# Substitutions in an antibody Fv against thioredoxin

Thioredoxin, the target: MKLLKFKQNNCTPCKMVDQFIVEDLKTDADETLILFSGDKRADELAAKYGVMQTPTLVLVGDNEEVIDIVRGVGQAKIRGIFEKRGLI

Starting Fv, with heavy (HC) and light (LC) chains each numbered sequentially: VH: EVQLVESGGGLVQPGGSLRLSCAASGFTFSDYFMHWVRQAPGKGLEWVAYIKPSVGLFSYADSVKGRFTISADTSKNTAYLQMNSLRAEDTAVYYCARRDFPHFRSTVYWGQGTLVTVSS VL: DIQMTQSPSSLSASVGDRVTITCRASQSIYSELAWYQQKPGKAPKLLIYSATRLQSGVPSRFSGSRSGTDFTLTISSLQPEDFATYYCQQDFRRPWTFGQGTKVEIK

Predicted complex (target, then binder):
Amino acid sequence: MKLLKFKQNNCTPCKMVDQFIVEDLKTDADETLILFSGDKRADELAAKYGVMQTPTLVLVGDNEEVIDIVRGVGQAKIRGIFEKRGLI
Amino acid sequence: EVQLVESGGGLVQPGGSLRLSCAASGFTFSDYFMHWVRQAPGKGLEWVAYIKPSVGLFSYADSVKGRFTISADTSKNTAYLQMNSLRAEDTAVYYCARRDFPHFRSTVYWGQGTLVTVSS
Amino acid sequence: DIQMTQSPSSLSASVGDRVTITCRASQSIYSELAWYQQKPGKAPKLLIYSATRLQSGVPSRFSGSRSGTDFTLTISSLQPEDFATYYCQQDFRRPWTFGQGTKVEIK
Repeated sequence: MKLLKFKQNNCTPCKMVDQFIVEDLKTDADETLILFSGDKRADELAAKYGVMQTPTLVLVGDNEEVIDIVRGVGQAKIRGIFEKRGLI
Repeated sequence: EVQLVESGGGLVQPGGSLRLSCAASGFTFSDYFMHWVRQAPGKGLEWVAYIKPSVGLFSYADSVKGRFTISADTSKNTAYLQMNSLRAEDTAVYYCARRDFPHFRSTVYWGQGTLVTVSS
Repeated sequence: DIQMTQSPSSLSASVGDRVTITCRASQSIYSELAWYQQKPGKAPKLLIYSATRLQSGVPSRFSGSRSGTDFTLTISSLQPEDFATYYCQQDFRRPWTFGQGTKVEIK
């Protein structure tokens, strides 16, 4: 089970979420995927999981299935998906 | 090609200091958790510290807290382990490592290791 | 911290034997466990990730299994090149923690 964080460069909501995760939760996601940066892998995973906006957190199971998704900047939901992953 | 190269090991007396380096190539290492793992001669693997430079996250094993400091120079793509107040039990091969999960196919990159010997 | 208890600490076996090494986690780690092989003077080599998944380029005689917090590495038919020390590692949560290791000696 892995937690993926999708973000973009020059993204103010992404910076807000990063700040919350690092400063309040004292952790980070298992993998950070920067969209539209020339990283073809990040763009392919976003398409696979239907990530249409950033920031988005996707909790993925051992068979690459989606367990949970959190879109946007809502701190309670972000905390919840980190707890579900077991990082807090 | 991802490569990690450790350097800075050597012989030092108890109470002495050394700084280890982990030079990374083939990726921008500031966005990854970079780990130091050590192995005493004939013993198992022991995690020592990690850093994620881009967000300033770091942690230490209890056995080294207050004596070791992990840091990074993102302009040189290099992580450092400053080891102070060295003890005989710190004698080990020190590895740097990066765990990676591209497309959920796990990989791991290890350096070759650098030997630190603490002996009078 | 999540403790990994590995057994046995060492074993001796003949070429062709089935070898089983076990590892127990102190709490649930789901399937977030890796198995490594290490030969003298070398860095560890990843064999198994996610408890049961074989790393690319690793012979199919290596397999991993999970039952709750108990994990097993099996070598179905031991070969001369399998003389090494084996480690389990949890990668569920930082910091990484390792089992104590199992030295496999070939008779």

All structures and changes in binding described here were predicted, not measured.

## Variant 1: HC Tyr101 and Asn103

The starting design, the initial reference, received tyrosine in place of HC Phe101, which lay against target Lys2, and asparagine in place of HC His103, which touched target Arg41 and Leu45. The variant was a poorer predicted binder. Its pose was too uncertain to show why.

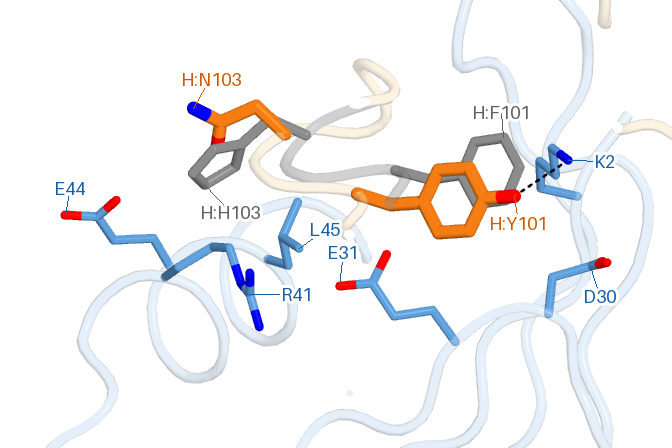
HC Tyr101 and Asn103 near target Lys2, Arg41 and Leu45, with old side chains gray, new ones orange and target residues blue. Only one of the repeated predictions is pictured each time, with dashes for its possible hydrogen bonds; a bond that most other predictions lack is treated as absent in the text.

## Variant 2: HC Asp103 and LC Ile91

Aspartate in place of HC His103, beside target Arg41, accompanied isoleucine in place of LC Asp91, which held target Lys2 through a salt bridge and a backbone hydrogen bond. The modelled interface deteriorated sharply. No reliable pose emerged, but isoleucine's inability to pair with lysine may have contributed.

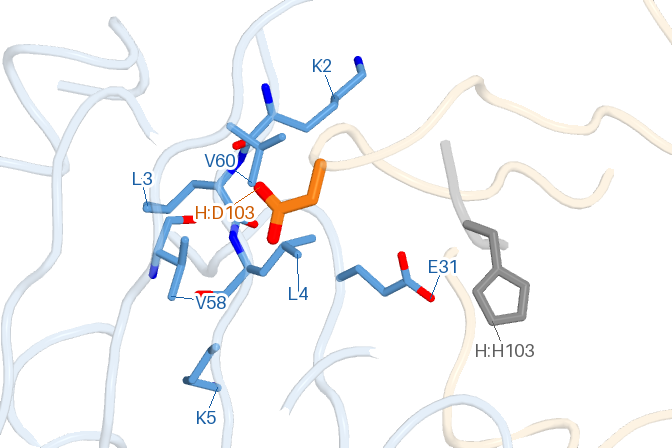
HC Asp103 overlaid on the reference pose, near target Leu4, Glu31 and Val60.

## Variant 3: HC Asp57

Aspartate in place of HC Leu57 altered a side chain resting against target Val22, Lys26, Thr27 and Asp28. This was predicted to weaken binding greatly. Although the new contacts were uncertain, aspartate probably sacrificed nonpolar packing and brought negative charge toward Asp28.

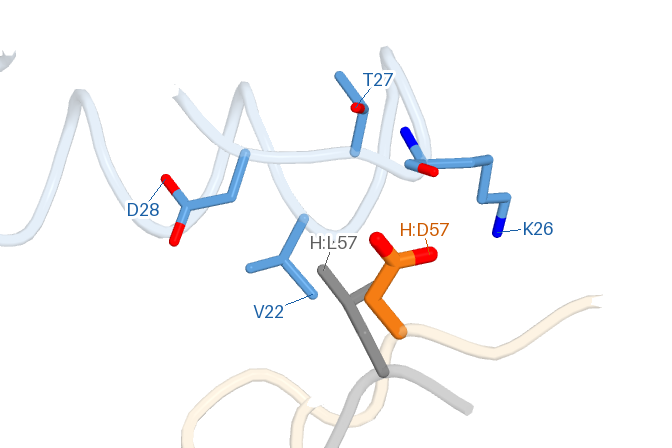
HC Asp57 with target Val22, Lys26, Thr27 and Asp28.

## Variant 4: HC Tyr101 and LC Lys93

Tyrosine in place of HC Phe101, against target Lys2, was paired with lysine in place of LC Arg93, which grazed target Gly86, Leu87 and Ile88. The modelled interaction became much weaker. No dependable structure explained this response to two conservative substitutions.

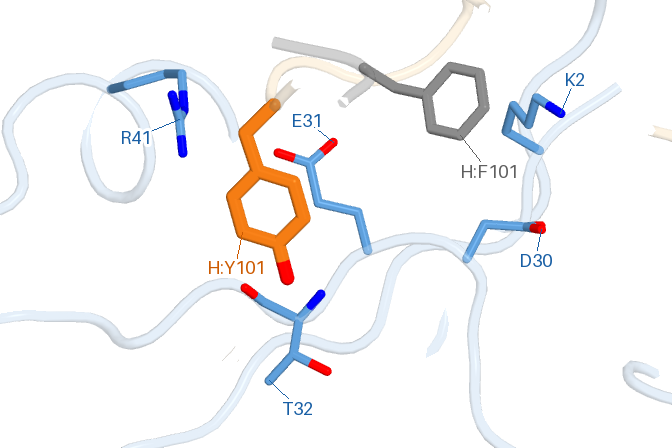
HC Tyr101 overlaid on the reference pose, near target Lys2, Asp30 and Glu31.

## Variant 5: HC Leu55 and LC Lys31

Leucine in place of HC Val55, which touched target Val22, came with lysine in place of LC Ser31, which hydrogen-bonded to target Asp62. The pair was predicted to impair binding. The geometry remained unresolved; either longer side chain may have fitted poorly.

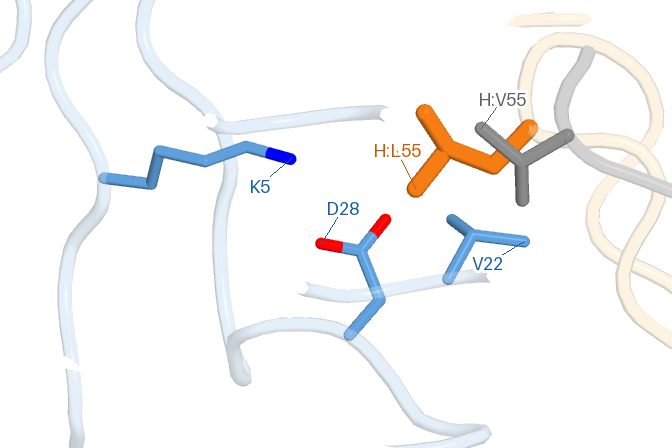
HC Leu55 overlaid on the reference pose, near target Val22 and Asp28.

## Variant 6: LC Leu94

Leucine was put in place of LC Arg94, which hydrogen-bonded to the backbone of target Asp28. The result was a far poorer predicted binder. It could not be placed reliably, but losing a positively charged hydrogen-bond donor beside an acidic loop was a likely cause.

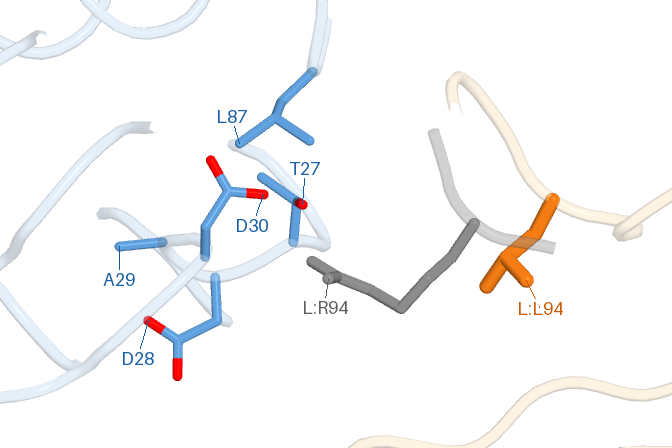
LC Leu94 overlaid on the reference pose, near target Asp28 and Asp30.

## Variant 7: LC Glu31 and Gln91

Glutamate in place of LC Ser31 and glutamine in place of LC Asp91 changed the partners of target Asp62 and Lys2, respectively. The modelled interface deteriorated markedly. With no trustworthy pose, repulsion from Asp62 and loss of the Lys2 salt bridge remained plausible inferences.

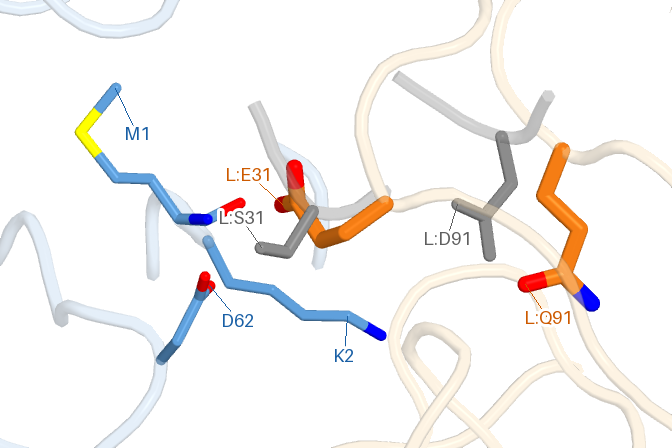
LC Glu31 and Gln91 with target Met1, Lys2 and Asp62.

## Variant 8: HC Trp104 and LC Asp32

Tryptophan stood in place of HC Phe104, which contacted target Leu45, Tyr49, Val60 and Glu64. Aspartate stood in place of LC Glu32, which touched target Met1, hydrogen-bonded to its backbone and formed a salt bridge with target Lys2.

Predicted binding was essentially unchanged, and the starting design remained the reference. Tryptophan kept only the Leu45 contact, while the shorter aspartate kept the Met1 hydrogen bond but lost the packing and salt bridge. A new salt bridge between LC Arg53 and target Glu64 may have compensated.

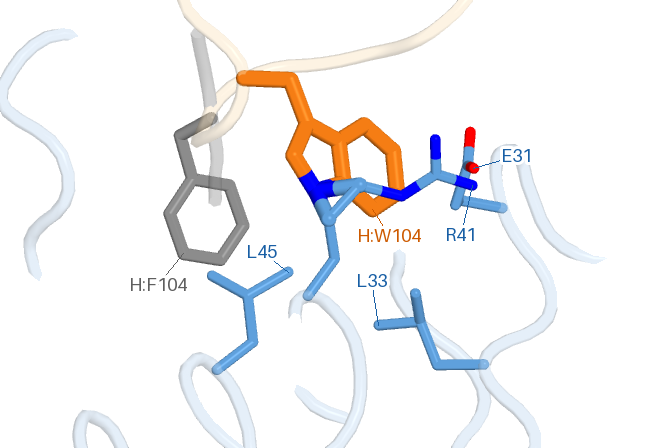
HC Trp104 near target Arg41 and Leu45, with the old binder overlaid on the new pose.

## Variant 9: HC Ile104 and LC Thr91

Isoleucine in place of HC Phe104, on the patch around target Leu45, was combined with threonine in place of LC Asp91, a partner of target Lys2. Binding was predicted to weaken severely. The contacts were unresolved, but every variant lacking Asp91 had fared badly, suggesting that its charge mattered.

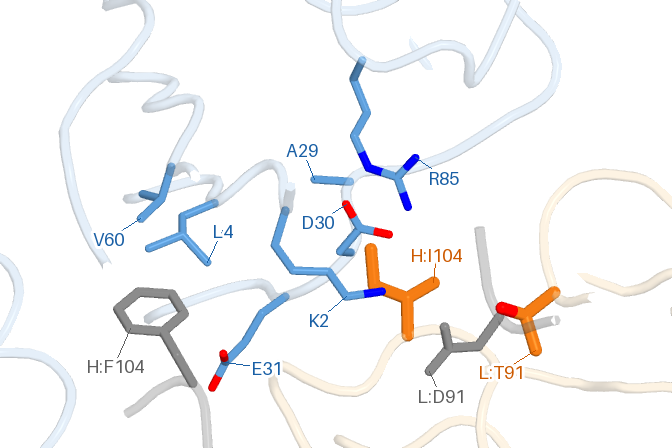
HC Ile104 and LC Thr91 overlaid on the reference pose, near target Lys2 and Val60.

## Variant 10: HC Pro104 and LC Phe94

This variant carried proline in place of HC Phe104, beside target Leu45, and phenylalanine in place of LC Arg94, which bonded to the target Asp28 backbone. It was a much poorer predicted binder, with no settled pose. Losing arginine may have sufficed, although proline could also have distorted the HC loop.

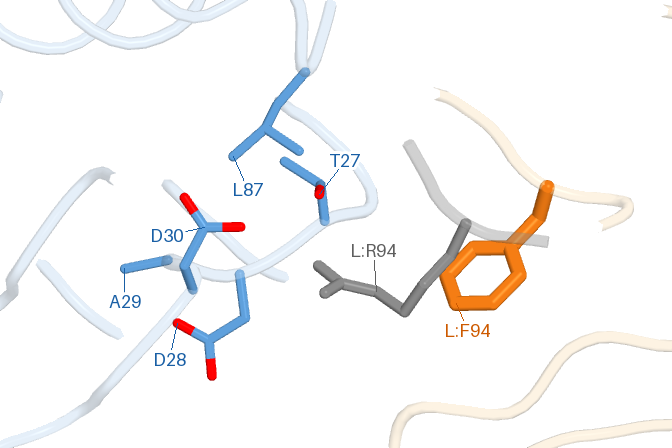
LC Phe94 overlaid on the reference pose, near target Asp28 and Asp30.

## Variant 11: HC Tyr52 and Ile104

Tyrosine in place of HC Lys52, which formed a salt bridge with target Asp28, accompanied isoleucine in place of HC Phe104, against target Leu45. The modelled interaction grew far weaker. The pose was uncertain; either the lost charge or isoleucine's branched shape could have been responsible.

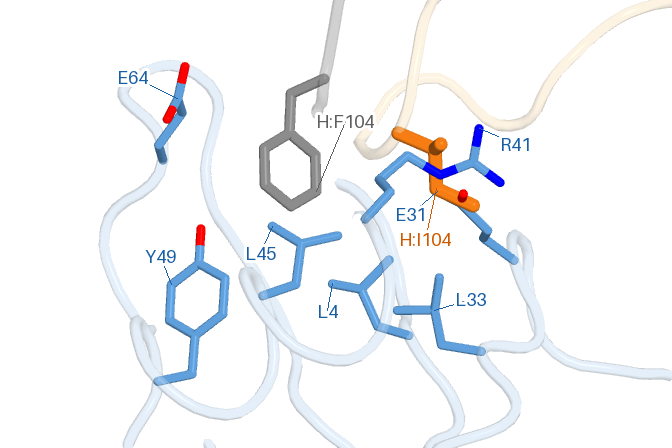
HC Ile104 overlaid on the reference pose, near target Leu45, Tyr49 and Glu64.

## Variant 12: LC Asp31

Aspartate in place of LC Ser31, the hydrogen-bond partner of target Asp62, was tested alone. It was predicted to impair binding. No firm contacts emerged, but like-charge repulsion was plausible. Since the lysine-containing variant had also lost ground, a small neutral residue perhaps fitted best.

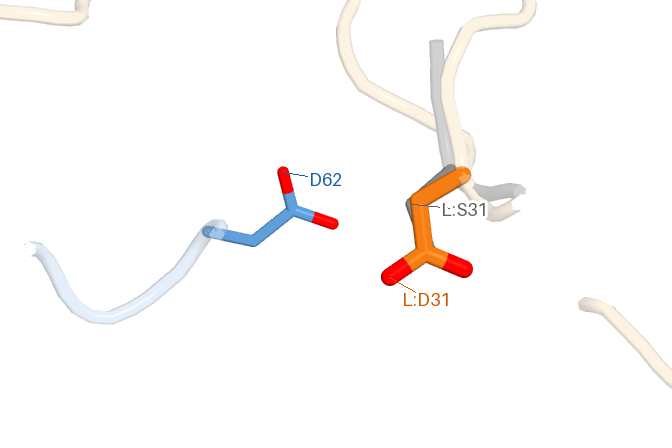
LC Asp31 with target Asp62.

## Variant 13: HC Ile55

Isoleucine in place of HC Val55 enlarged a side chain touching target Val22. The modelled interface deteriorated. The geometry was unclear, but this and the earlier leucine variant suggested limited room.

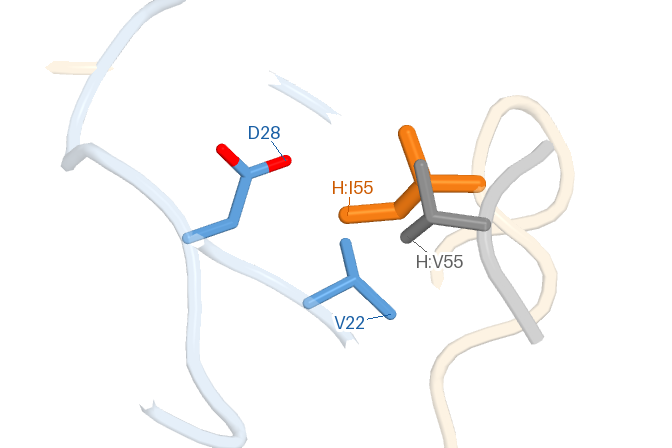
HC Ile55 overlaid on the reference pose, near target Val22 and Asp28.

## Variant 14: LC Tyr31 and Arg32

Tyrosine in place of LC Ser31, bonded to target Asp62, came with arginine in place of LC Glu32, which engaged target Met1 and Lys2. The pair was predicted to impair binding greatly. No reliable arrangement was found; arginine may have repelled Lys2, and tyrosine may have crowded Asp62.

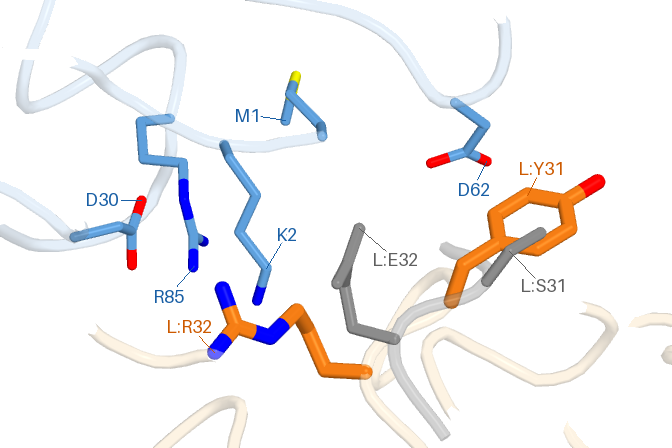
LC Tyr31 and Arg32 overlaid on the reference pose, near target Met1, Lys2 and Asp62.

## Variant 15: HC Tyr101 and Leu102

Tyrosine in place of HC Phe101, against target Lys2, was paired with leucine in place of HC Pro102, against target Arg41. The variant was a better predicted binder and became the reference.

Both contacts persisted, and Tyr101 added packing against target Asp30 and a backbone hydrogen bond with target Glu31. HC Lys52 gained packing against target Asp28, while HC His103 left target Leu45. Because Tyr101 had also appeared in two poorer variants, removing proline may have let the loop adjust, although neither substitution was tested alone.

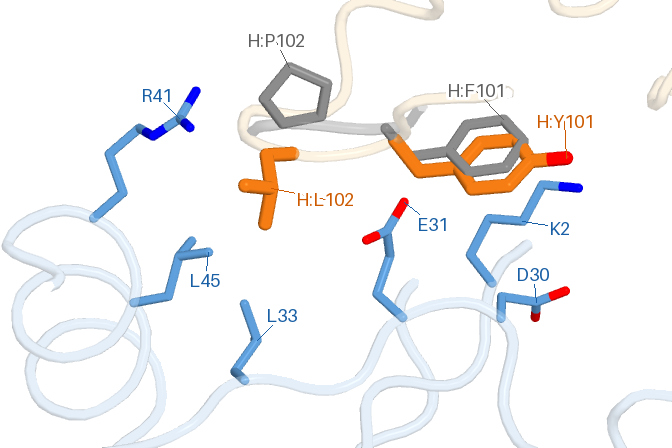
HC Tyr101 and Leu102 with target Lys2, Asp30, Glu31 and Arg41.

## Variant 16: LC Glu95

Glutamate was put in place of LC Pro95, which had no persistent target contact. The modelled interaction became stronger, and the substitution was carried forward.

Glutamate made no lasting contact either, but neighbouring LC Arg94 gained a salt bridge with target Asp30, while HC Lys52 lost its packing against target Asp28. The benefit was probably indirect, perhaps through a loop adjustment that repositioned the arginine.

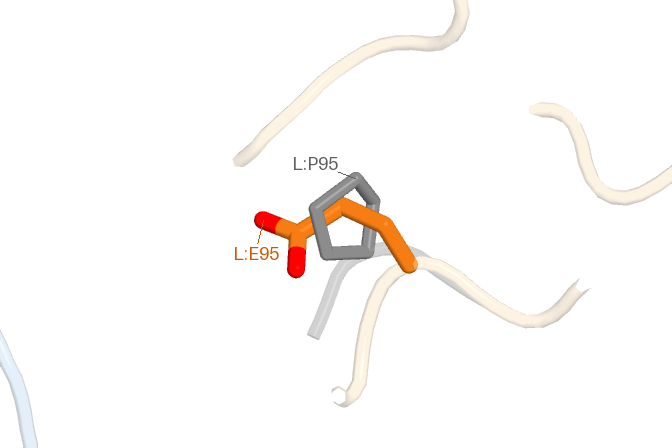
LC Glu95, with no target residue close enough to draw.

## Variant 17: HC Tyr33 and Leu104

Tyrosine in place of HC Phe33 accompanied leucine in place of HC Phe104. In the current reference, Phe33 only brushed target Asp28, Ala29 and Asp30, and Phe104 rested against target Glu64. The pair was predicted to improve binding and was retained.

Tyr33 hydrogen-bonded to the Ala29 backbone and lay against Asp30, while Leu104 preserved the Glu64 contact. LC Arg94 gained contact with target Leu87, and HC Lys52 lost a hydrogen bond to target Thr32. The added hydroxyl plausibly suited this polar loop, but its contribution could not be separated from leucine's.

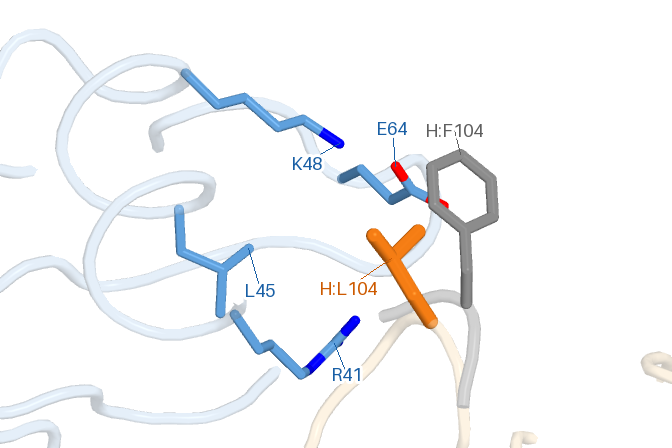
HC Leu104 with target Arg41, Leu45, Lys48 and Glu64.

## The final design and what the predictions favored

Variant 17 was the best design overall: VH: EVQLVESGGGLVQPGGSLRLSCAASGFTFSDYYMHWVRQAPGKGLEWVAYIKPSVGLFSYADSVKGRFTISADTSKNTAYLQMNSLRAEDTAVYYCARRDYLHLRSTVYWGQGTLVTVSS VL: DIQMTQSPSSLSASVGDRVTITCRASQSIYSELAWYQQKPGKAPKLLIYSATRLQSGVPSRFSGSRSGTDFTLTISSLQPEDFATYYCQQDFRREWTFGQGTKVEIK

It combined HC Tyr33, Tyr101, Leu102 and Leu104 with LC Glu95. It was a far better predicted binder than the starting design, although its interface was modelled with only moderate confidence.

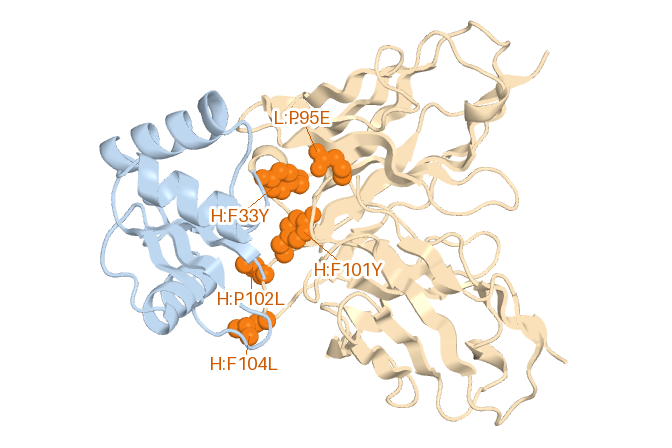
The final complex, with the target pale blue, the binder pale orange and substituted side chains as orange spheres.

The predictions favored positive charges and hydrogen-bond donors facing the target's acidic Thr27–Asp30 loop, supplied by LC Arg94, HC Lys52 and HC Tyr33. Beside them, nonpolar HC Leu57 covered target Thr27 and Asp28, and compact HC Val55 met target Val22. Target Lys2 was paired with acidic LC Glu32 and Asp91 and flanked by aromatic HC Tyr101, while target Asp62 suited small, neutral LC Ser31. Replacing proline was favored at LC 95 and, together with Tyr101, at HC 102. HC 104 did not require an aromatic ring.

The clearest things to avoid were acids at HC 57 or LC 31, extra bulk at HC 55 and a nonpolar residue at LC 94. On the weaker evidence of paired substitutions, the predictions also disfavored removing the charge of LC Asp91 or HC Lys52, or reversing that of LC Glu32.